# Redesigning a Minibinder Against a Rubrerythrin Diiron-Binding Domain

Near the end of the target's chain, a phenylalanine sits in a loop, two residues before a proline and another phenylalanine. This greasy, ring-rich loop borders a helical surface, and together they form the site studied here. The target is a bacterial rubrerythrin diiron-binding domain-containing protein, and the binder is a 70-residue minibinder.

Target sequence: MGDQPELLAALRQAIAAEVQGQHFYLMAARSTEDPKGREVFERLAAEEALHQQFLRRQHQAMQTTGRADPALRLTPPEPPSGPHPIFSPSLRDRIGQAHFEMTALSVGIQLEQNAEGFYREQARRAGDDELGAFFLRLAEWEAGHYRALLAQQDALQKDYWSAGGFAPF

Starting binder sequence: MTREEAIAEARDLLREMRRAGASSSSINFVEFLLDYLEHAESPDESDSIYRLVFQILRHIRPLIRRRRRR

The two are predicted to dock like this:
């Protein structure tokens, strides 16, 4: 159910996904004109880089000892919060032209939903209390990202549509 | 929708946008999507993400063509 070759492959797959997520958030940070959004996307990218570090260390531990490293106990930080977790409230002043920002929310939401689902499935498959708990903590971390992005989208999408913006879905 | 199909759509759209003199911000937006597609390698996330990006690109294309008439 969670033998070593399958678990090593899952860890490598996770690392690849986190590299892609980091790349996305770095590009989003550099592309948005909203200064709060730049800072928040940079933070999300940095958190994806931390996920990569934890995953690489867990991969090494599994490869060399056959066991999860119990010292790799991650605690998800508080996600971005408040009524506008990602972008400045002033984005509303140009919401009809904020196509990049609204698209970045949509893509980020899907990316985080996929990542959370992947980690919950791997936790279920691991069968090891330590590795399973490790994957669940990553799932909770990604769920925090998901909620922040979704809250921002919910705060803006009615205004965006009313201003004549396009809906990416 | 495959990653390769979404990349081809983005490249074709960029070519049309540049020929039509689209704004820098519009071009940067599609370039952002293309760069993401070219570096995305996650197997389990690829179909849903690529499908989303492809739909976004398909939504934009008619708007670009209407703007060419200005």

That distinctive residue is Phe166, followed by Pro168 and Phe169. Beside them, the target's helices offer Phe24, Met27, Phe100, Thr103, Val107 and Leu111, with polar Gln13, Gln20 and Asn114 toward one end. The binder covered this surface mainly with its second and third helices and the loop between them.

Structures and binding effects alike are plausible predictions, not measurements. Each step altered the parent sequence, the best design so far, which was replaced only when a new design was predicted to be better.

## Step 1: F29V

Binder Phe29, in helix 2, lay against target Phe100, Thr103 and Phe166. The change put a smaller, branched side chain there. It came out far ahead in the prediction, and Val29 entered the parent sequence. Valine kept all three contacts and added His99. A compact side chain probably suited this crowded, ring-lined spot better than a large ring.

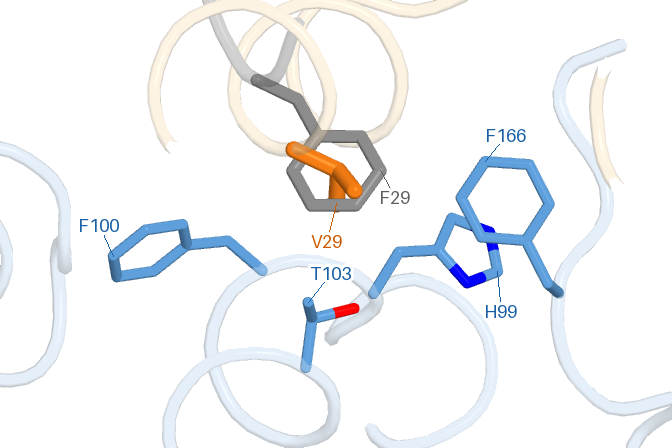
F29V, with the old side chain in gray, the new one in orange and target His99, Phe100, Thr103 and Phe166 in blue. These views use one predicted model apiece and draw its polar contacts as dashes; the description keeps to bonds found in a majority of the models.

## Step 2: L33F

Leu33, also in helix 2, rested on target Thr103. The change replaced it with a larger aromatic residue. Predicted binding was weaker, so leucine stayed. Phe33 still met only Thr103, while the hydrogen bond from binder Ser23's side chain to the backbone of Pro168 disappeared. The extra bulk seems to have found no useful partner.

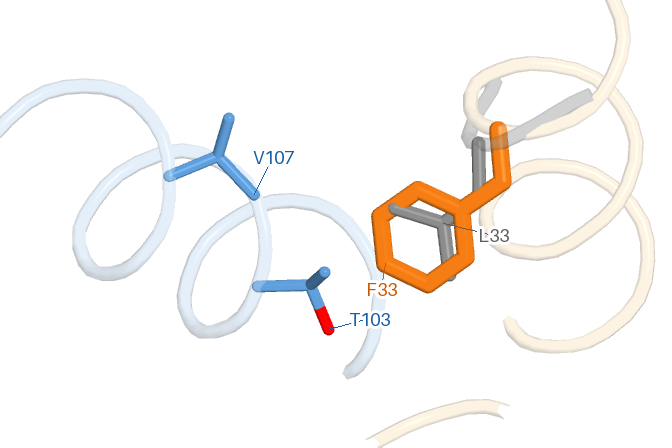
L33F beside target Thr103 and Val107.

## Step 3: A40Q

Ala40, in the loop after helix 2, only grazed target Gln20. The change offered that polar residue a longer, polar partner. It was predicted to be tolerated, with essentially no effect, and was not carried forward. Gln40 packed against Gln20 and hydrogen-bonded to it, while binder Asp35 lost its hydrogen bond to His23. Polar groups at an interface edge must give up water to pair, which may be why the new bond earned so little.

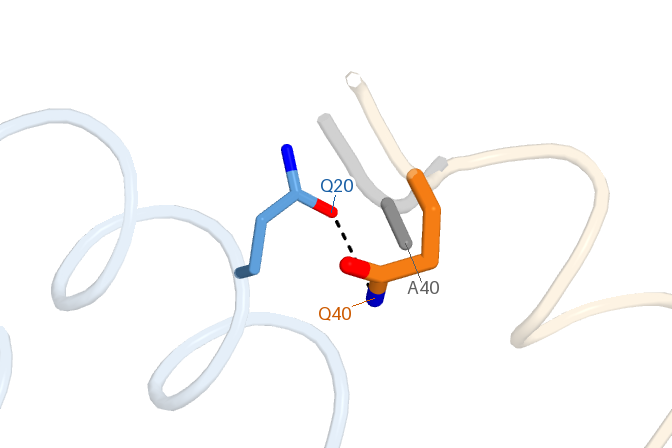
A40Q beside target Gln20.

## Step 4: S26V

Ser26, near the start of helix 2, touched target Phe166 and Pro168. The change swapped its hydroxyl for a greasy, branched side chain. The model rated it far less likely to bind, and serine remained. Yet Val26 kept both contacts and added His99. Ser23's side-chain hydrogen bond to the Pro168 backbone was lost, but that hardly accounts for so large a drop, and the contacts leave it unexplained.

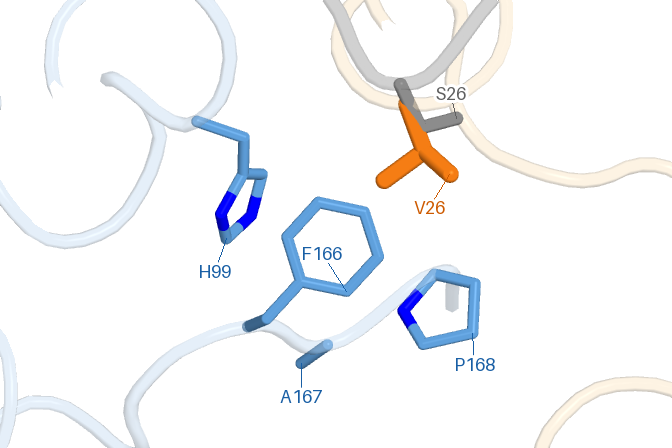
S26V beside target His99, Phe166, Ala167 and Pro168.

## Step 5: A20G

Ala20, in helix 1, placed its small methyl group against target Phe169. The change removed that group. It was predicted to be harmful, and the parent sequence was kept. Gly20 made no lasting contact, and neighboring Ala22 and Ser23 also lost their hold on Phe169 and Pro168. With no side chain, glycine had nothing to offer the ring.

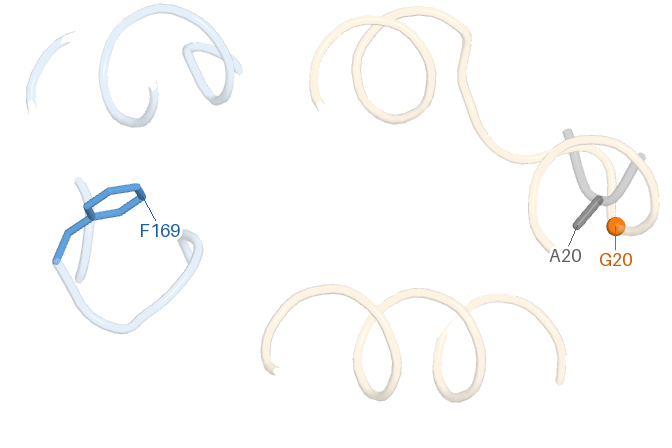
A20G beside target Phe169.

## Step 6: A22I, E41W and D47S

Three changes came together. Ala22, in the loop before helix 2, touched Pro168 and Phe169; Glu41, in the next loop, grazed Gln20; and Asp47, in helix 3, hydrogen-bonded to Asn114. The trio came out behind in the prediction and was dropped. Trp41 did settle on Gln13 and Ala16, with a backbone hydrogen bond to Gln20, but Ile22 lost its contacts and Ser47 its hydrogen bond. The gains around Trp41 apparently did not make up for the losses, though no single change can be blamed.

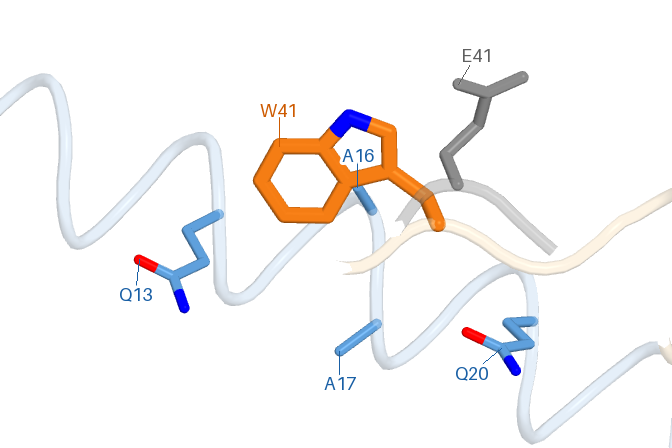
E41W beside target Gln13, Ala16, Ala17 and Gln20.

## Step 7: A22D

This step changed Ala22 alone, again starting from its contacts with Pro168 and Phe169, and gave it a negative charge. Predicted binding was weaker, and alanine stayed. Asp22 held neither target residue, and Ser23's hydrogen bonds to Pro168 went too. A charged group is a poor match for a proline and an aromatic ring, which probably contributed.

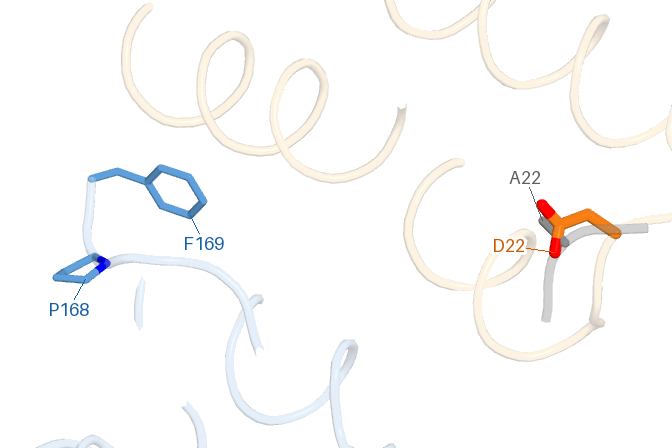
A22D beside target Pro168 and Phe169.

## Step 8: S23T, E41D and R67L

Ser23 was bonded to the Pro168 backbone through both its own backbone and its side chain. Glu41 grazed Gln20, and Arg67, near the binder's end, lay on Phe169. All three were changed at once. The combination was predicted to be severely damaging and was set aside. Thr23 kept the backbone pairing and gained Phe169 but lost the side-chain bond; Asp41 and Leu67 touched what their predecessors had. These modest differences do not explain the size of the fall, nor show which change caused it.

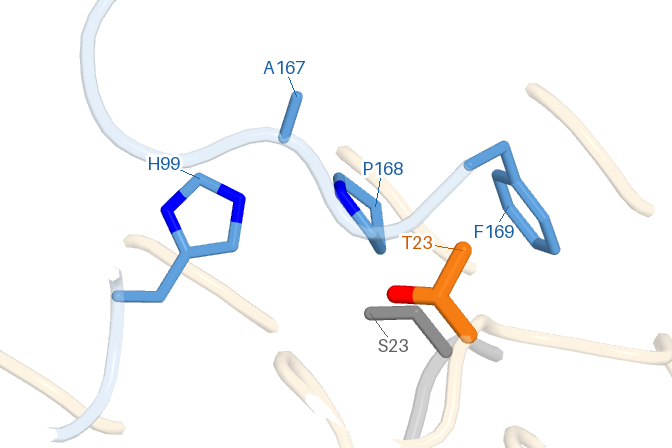
S23T beside target His99, Ala167, Pro168 and Phe169.

## Step 9: E45F

Glu45, in the loop before helix 3, had no lasting contact with the target. The change replaced its charge with an aromatic ring. It was predicted to be advantageous, and Phe45 joined Val29 in the parent sequence. The ring packed against Gln13, Ala17, Asn114 and Phe118, and residue 45's backbone hydrogen-bonded to Asn114. A large hydrophobic side chain probably used a surface that the glutamate had left uncovered.

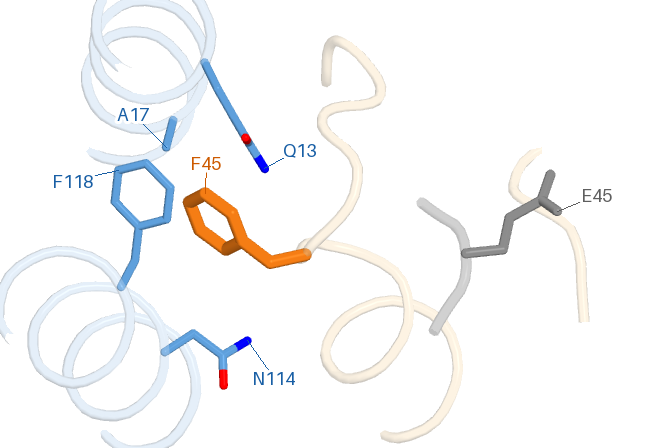
E45F, with the old binder laid onto the new pose, beside target Gln13, Ala17, Asn114 and Phe118.

## Step 10: A22E, F32V and I49V

Ala22 still touched Pro168 and Phe169. Phe32, in helix 2, sat among Phe24, Met27, Ala28 and Phe100, and Ile49, in helix 3, covered Gln110 and Leu111. All three changed together. Predicted binding was much weaker, and none was kept. Glu22 lost its contacts, Val32 kept only Met27 and Phe100, and Val49 held the same residues as isoleucine. The smaller side chain at 32 probably filled its pocket less well, but the changes were not separated.

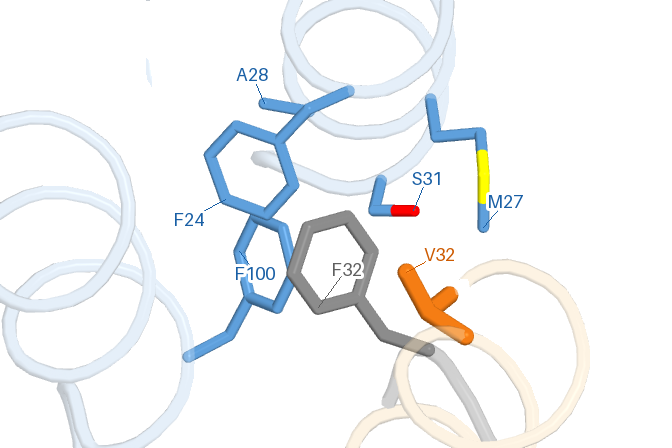
F32V beside target Phe24, Met27, Ala28, Ser31 and Phe100.

## Step 11: F32Y

Here Phe32 changed alone, from the same setting of Phe24, Met27, Ala28 and Phe100. The change added one hydroxyl to the ring. By the model, the design was far less likely to bind, and phenylalanine stayed. Tyr32 kept most of its neighbors, trading Ala28 for Val107, while Ser26, Leu33 and Ala40 each lost a contact elsewhere. A polar hydroxyl placed in such greasy surroundings was likely costly.

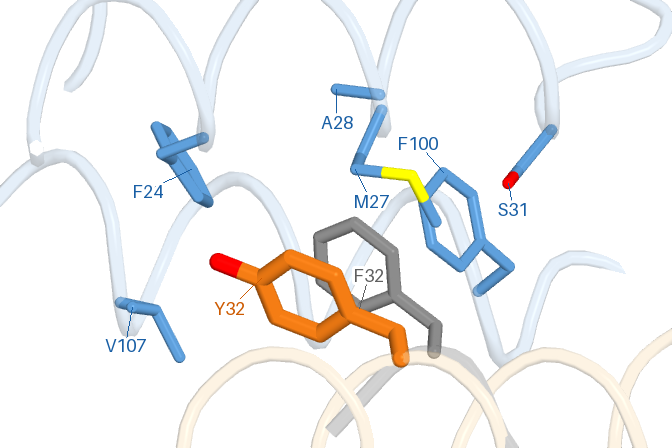
F32Y beside target Phe24, Met27, Ala28, Ser31, Phe100 and Val107.

## Step 12: I49F

Ile49 rested on target Gln110 and Leu111. The change put a bulkier ring in its place. It was predicted to be strongly damaging, so isoleucine remained. Phe49 left both residues and leaned on Val107 instead. The ring was probably too large for the space isoleucine had occupied.

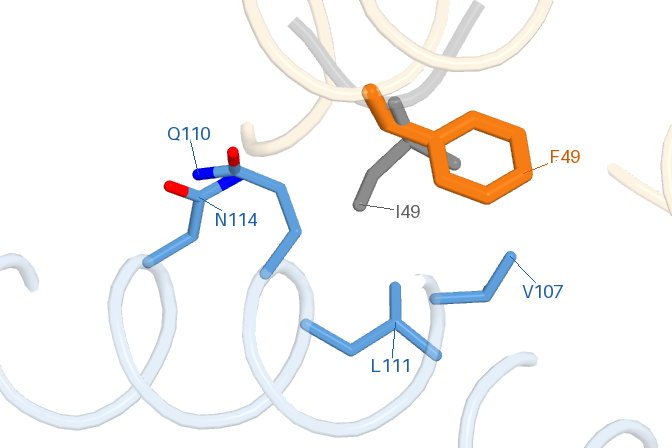
I49F beside target Val107, Gln110, Leu111 and Asn114.

## Step 13: F32Y, L33P and D44E

Tyrosine returned at 32, where phenylalanine met Phe24, Met27, Ala28 and Phe100. Alongside it, Leu33 lost its place on Thr103 to proline, and Asp44, which grazed Gln13, became glutamate. This set came out far behind in the prediction and was rejected. The whole binder shifted: Tyr32 touched Ser31 and Phe100, Pro33 scarcely met Met27, and Glu44 met nothing lasting. F32Y had already done badly alone, and proline tends to disrupt helices, so both may have contributed.

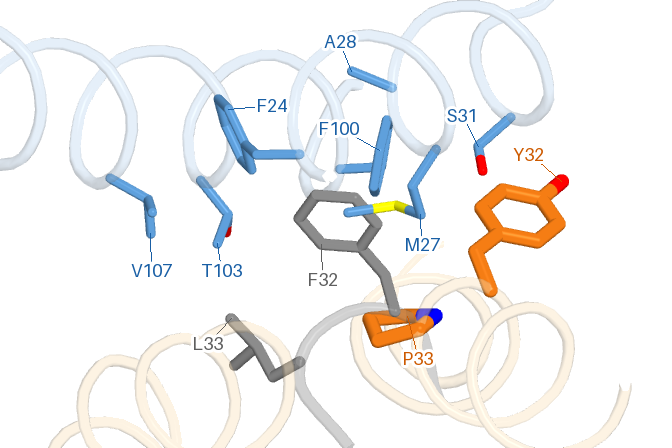
F32Y and L33P beside target Phe24, Met27, Ala28, Ser31, Phe100, Thr103 and Val107.

## Step 14: L33M, Y50W and L63Y

Leu33 lay on Thr103, Tyr50 brushed Gln20, and Leu63, late in helix 3, covered Phe166 and Pro168. All three were replaced. The result was predicted to be very harmful, and the parent sequence stood. Met33 and Trp50 had no lasting contact, and Tyr63 kept only Pro168. Lost hydrophobic cover is a likely factor, but the shares of the three changes are unknown.

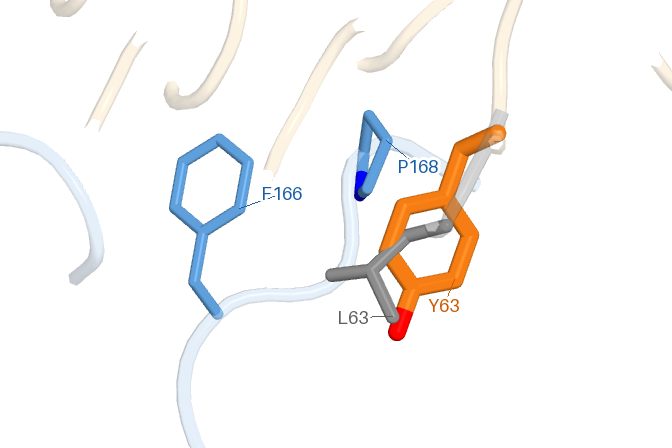
L63Y beside target Phe166 and Pro168.

## Step 15: S26K, D35S and A40L

Ser26 touched Phe166 and Pro168, with a side-chain hydrogen bond to the Pro168 backbone. Asp35, in helix 2, bonded to His23 and lay on Met27, while Ala40 rested on Gln20. With all three changed, predicted binding was weaker, and the set was discarded. Lys26 reached His99 and Phe166 but lost Pro168, Ser35 kept only a trace of Met27, and Leu40 still met Gln20. The lost polar contacts may have mattered, though no change was isolated.

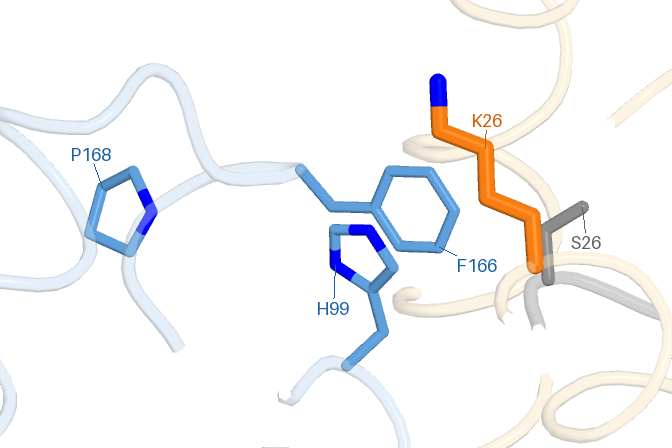
S26K beside target His99, Phe166 and Pro168.

## Step 16: D35R

Asp35 was then changed alone, starting from its hydrogen bond to His23 and its contact with Met27. The change reversed its charge. It was predicted to be harmless, leaving binding about where it was, and aspartate was retained. Arg35 lost the hydrogen bond but still covered Met27. The long carbon chain of arginine can lie against a greasy neighbor, which may have offset the loss.

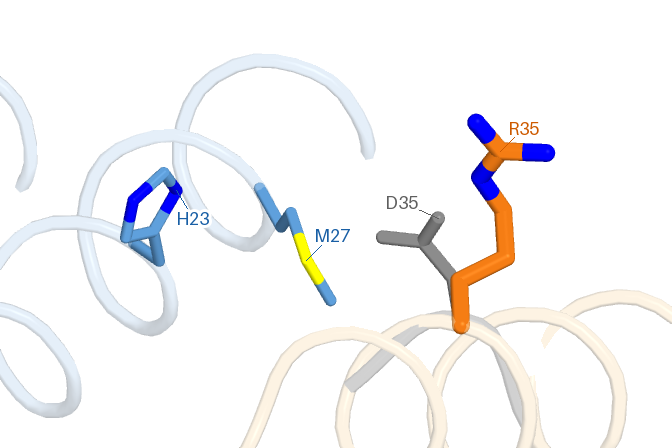
D35R beside target His23 and Met27.

## Step 17: S26L, H59S and L63H

Ser26 again began with Phe166, Pro168 and its hydrogen bond. His59, in helix 3, had no lasting contact, and Leu63 covered Phe166 and Pro168. The three changes together were predicted to be helpful, and all entered the parent sequence beside Val29 and Phe45. Leu26 packed on His99 and Phe166, Ser59 touched Phe166 and hydrogen-bonded through its side chain to the Ala167 backbone, and His63 stayed on Phe166. Contacts from Ala20, Ala22 and Ser23 to the Pro168–Phe169 stretch were given up. The regrouping around Phe166 may explain the gain, but credit cannot be divided.

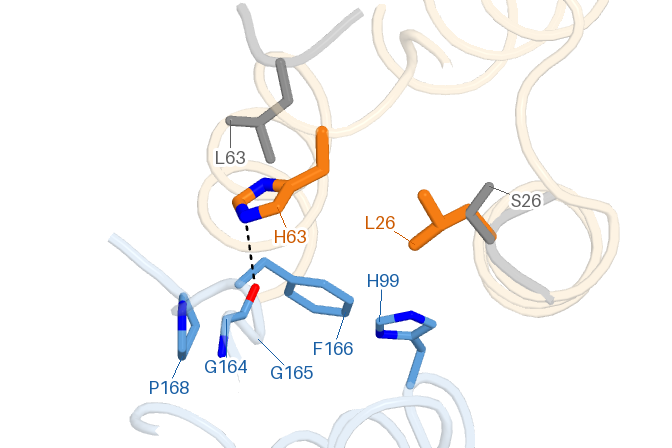
S26L and L63H beside target His99, Gly164, Gly165, Phe166 and Pro168.

## Step 18: S25R

Ser25, at the start of helix 2, only skimmed Gln97 and His99. The change introduced a long, positively charged side chain. It made no real difference in the prediction, and serine was kept. Arg25 formed a salt bridge with target Glu33 and packed on Gln97. Charges must shed water to pair, which may have cancelled much of the benefit.

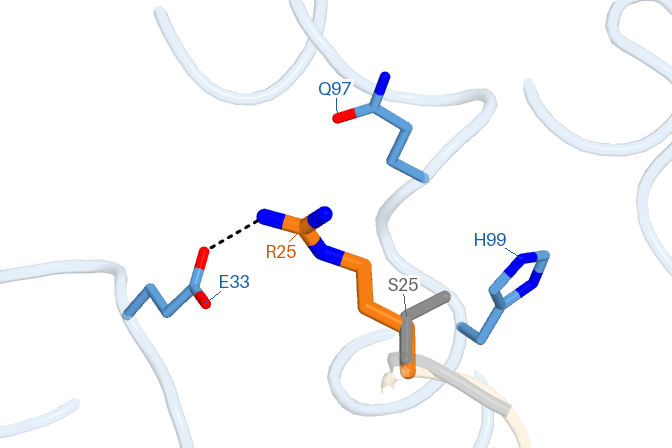
S25R beside target Glu33, Gln97 and His99.

## Step 19: S25R, S46T and P62A

S25R returned, from the same faint contacts with Gln97 and His99, with two changes in helix 3: Ser46, which grazed Gln20, and Pro62, which had no lasting contact. Predicted binding was again about level, and the parent sequence did not change. Arg25 remade its salt bridge and its contact with Gln97, Thr46 only brushed Gln20 and Asn114, and Ala62 stayed clear of the target. Asp44 lost its contacts with Gln13. With so little new contact from positions 46 and 62, a neutral result is unsurprising.

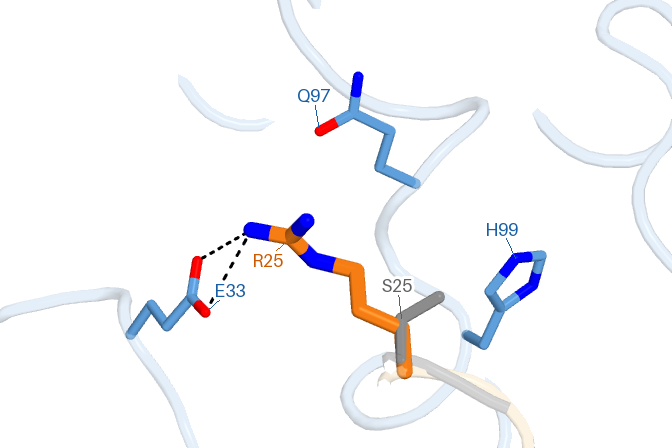
S25R, from the set with S46T and P62A, beside target Glu33, Gln97 and His99.

## The final design

The best design carried F29V, E45F, S26L, H59S and L63H, and was predicted to bind far more strongly than the starting one.

Final binder sequence: MTREEAIAEARDLLREMRRAGASSSLINVVEFLLDYLEHAESPDFSDSIYRLVFQILRSIRPHIRRRRRR

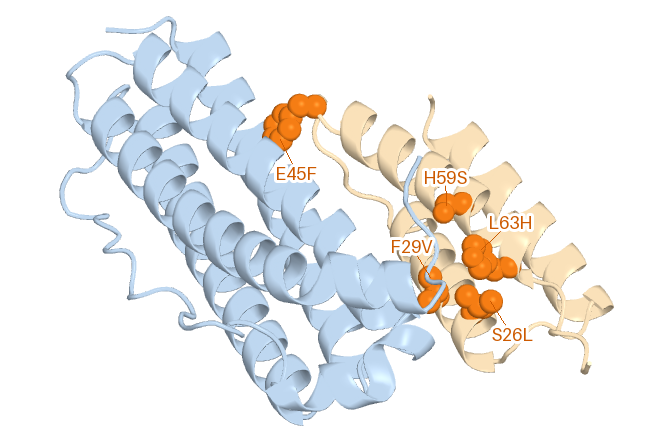
The whole final complex, with the target in pale blue, the binder in pale orange and the side chains that differ from the start as orange spheres.

## What this target wants from a binder

The predictions favor a hydrophobic core built from helices 2 and 3. At position 32, they favor phenylalanine among Phe24, Met27, Ala28 and Phe100: an added hydroxyl did badly alone, and valine did badly in a set. At 29, compact valine was preferred to phenylalanine. Leucine at 33 outperformed phenylalanine, and sets containing proline or methionine there also fell behind. Isoleucine at 49 suited Gln110 and Leu111, where phenylalanine was strongly disfavored; valine was tried only in company. Leu52 and Ile56 complete this core in the final model but were never varied.

Near Gln13, Ala17, Asn114 and Phe118, the predictions favor a large aromatic side chain at 45. Around Phe166, they favor leucine at 26, serine at 59 and histidine at 63 as a group, with their separate merits unknown. Position 26 calls for care, since valine alone did very poorly and lysine was in a weaker set.

Small alanines at 20 and 22 were the safer choice in the backgrounds tested: glycine at 20 and aspartate at 22 each lowered predicted binding. At the rim, new polar or charged contacts from positions 25 and 40 brought no clear gain, and position 35 tolerated a reversed charge. What the predictions advise against is extra bulk at 33 or 49, polarity at 32, and counting on a new hydrogen bond or salt bridge at the edge to strengthen binding.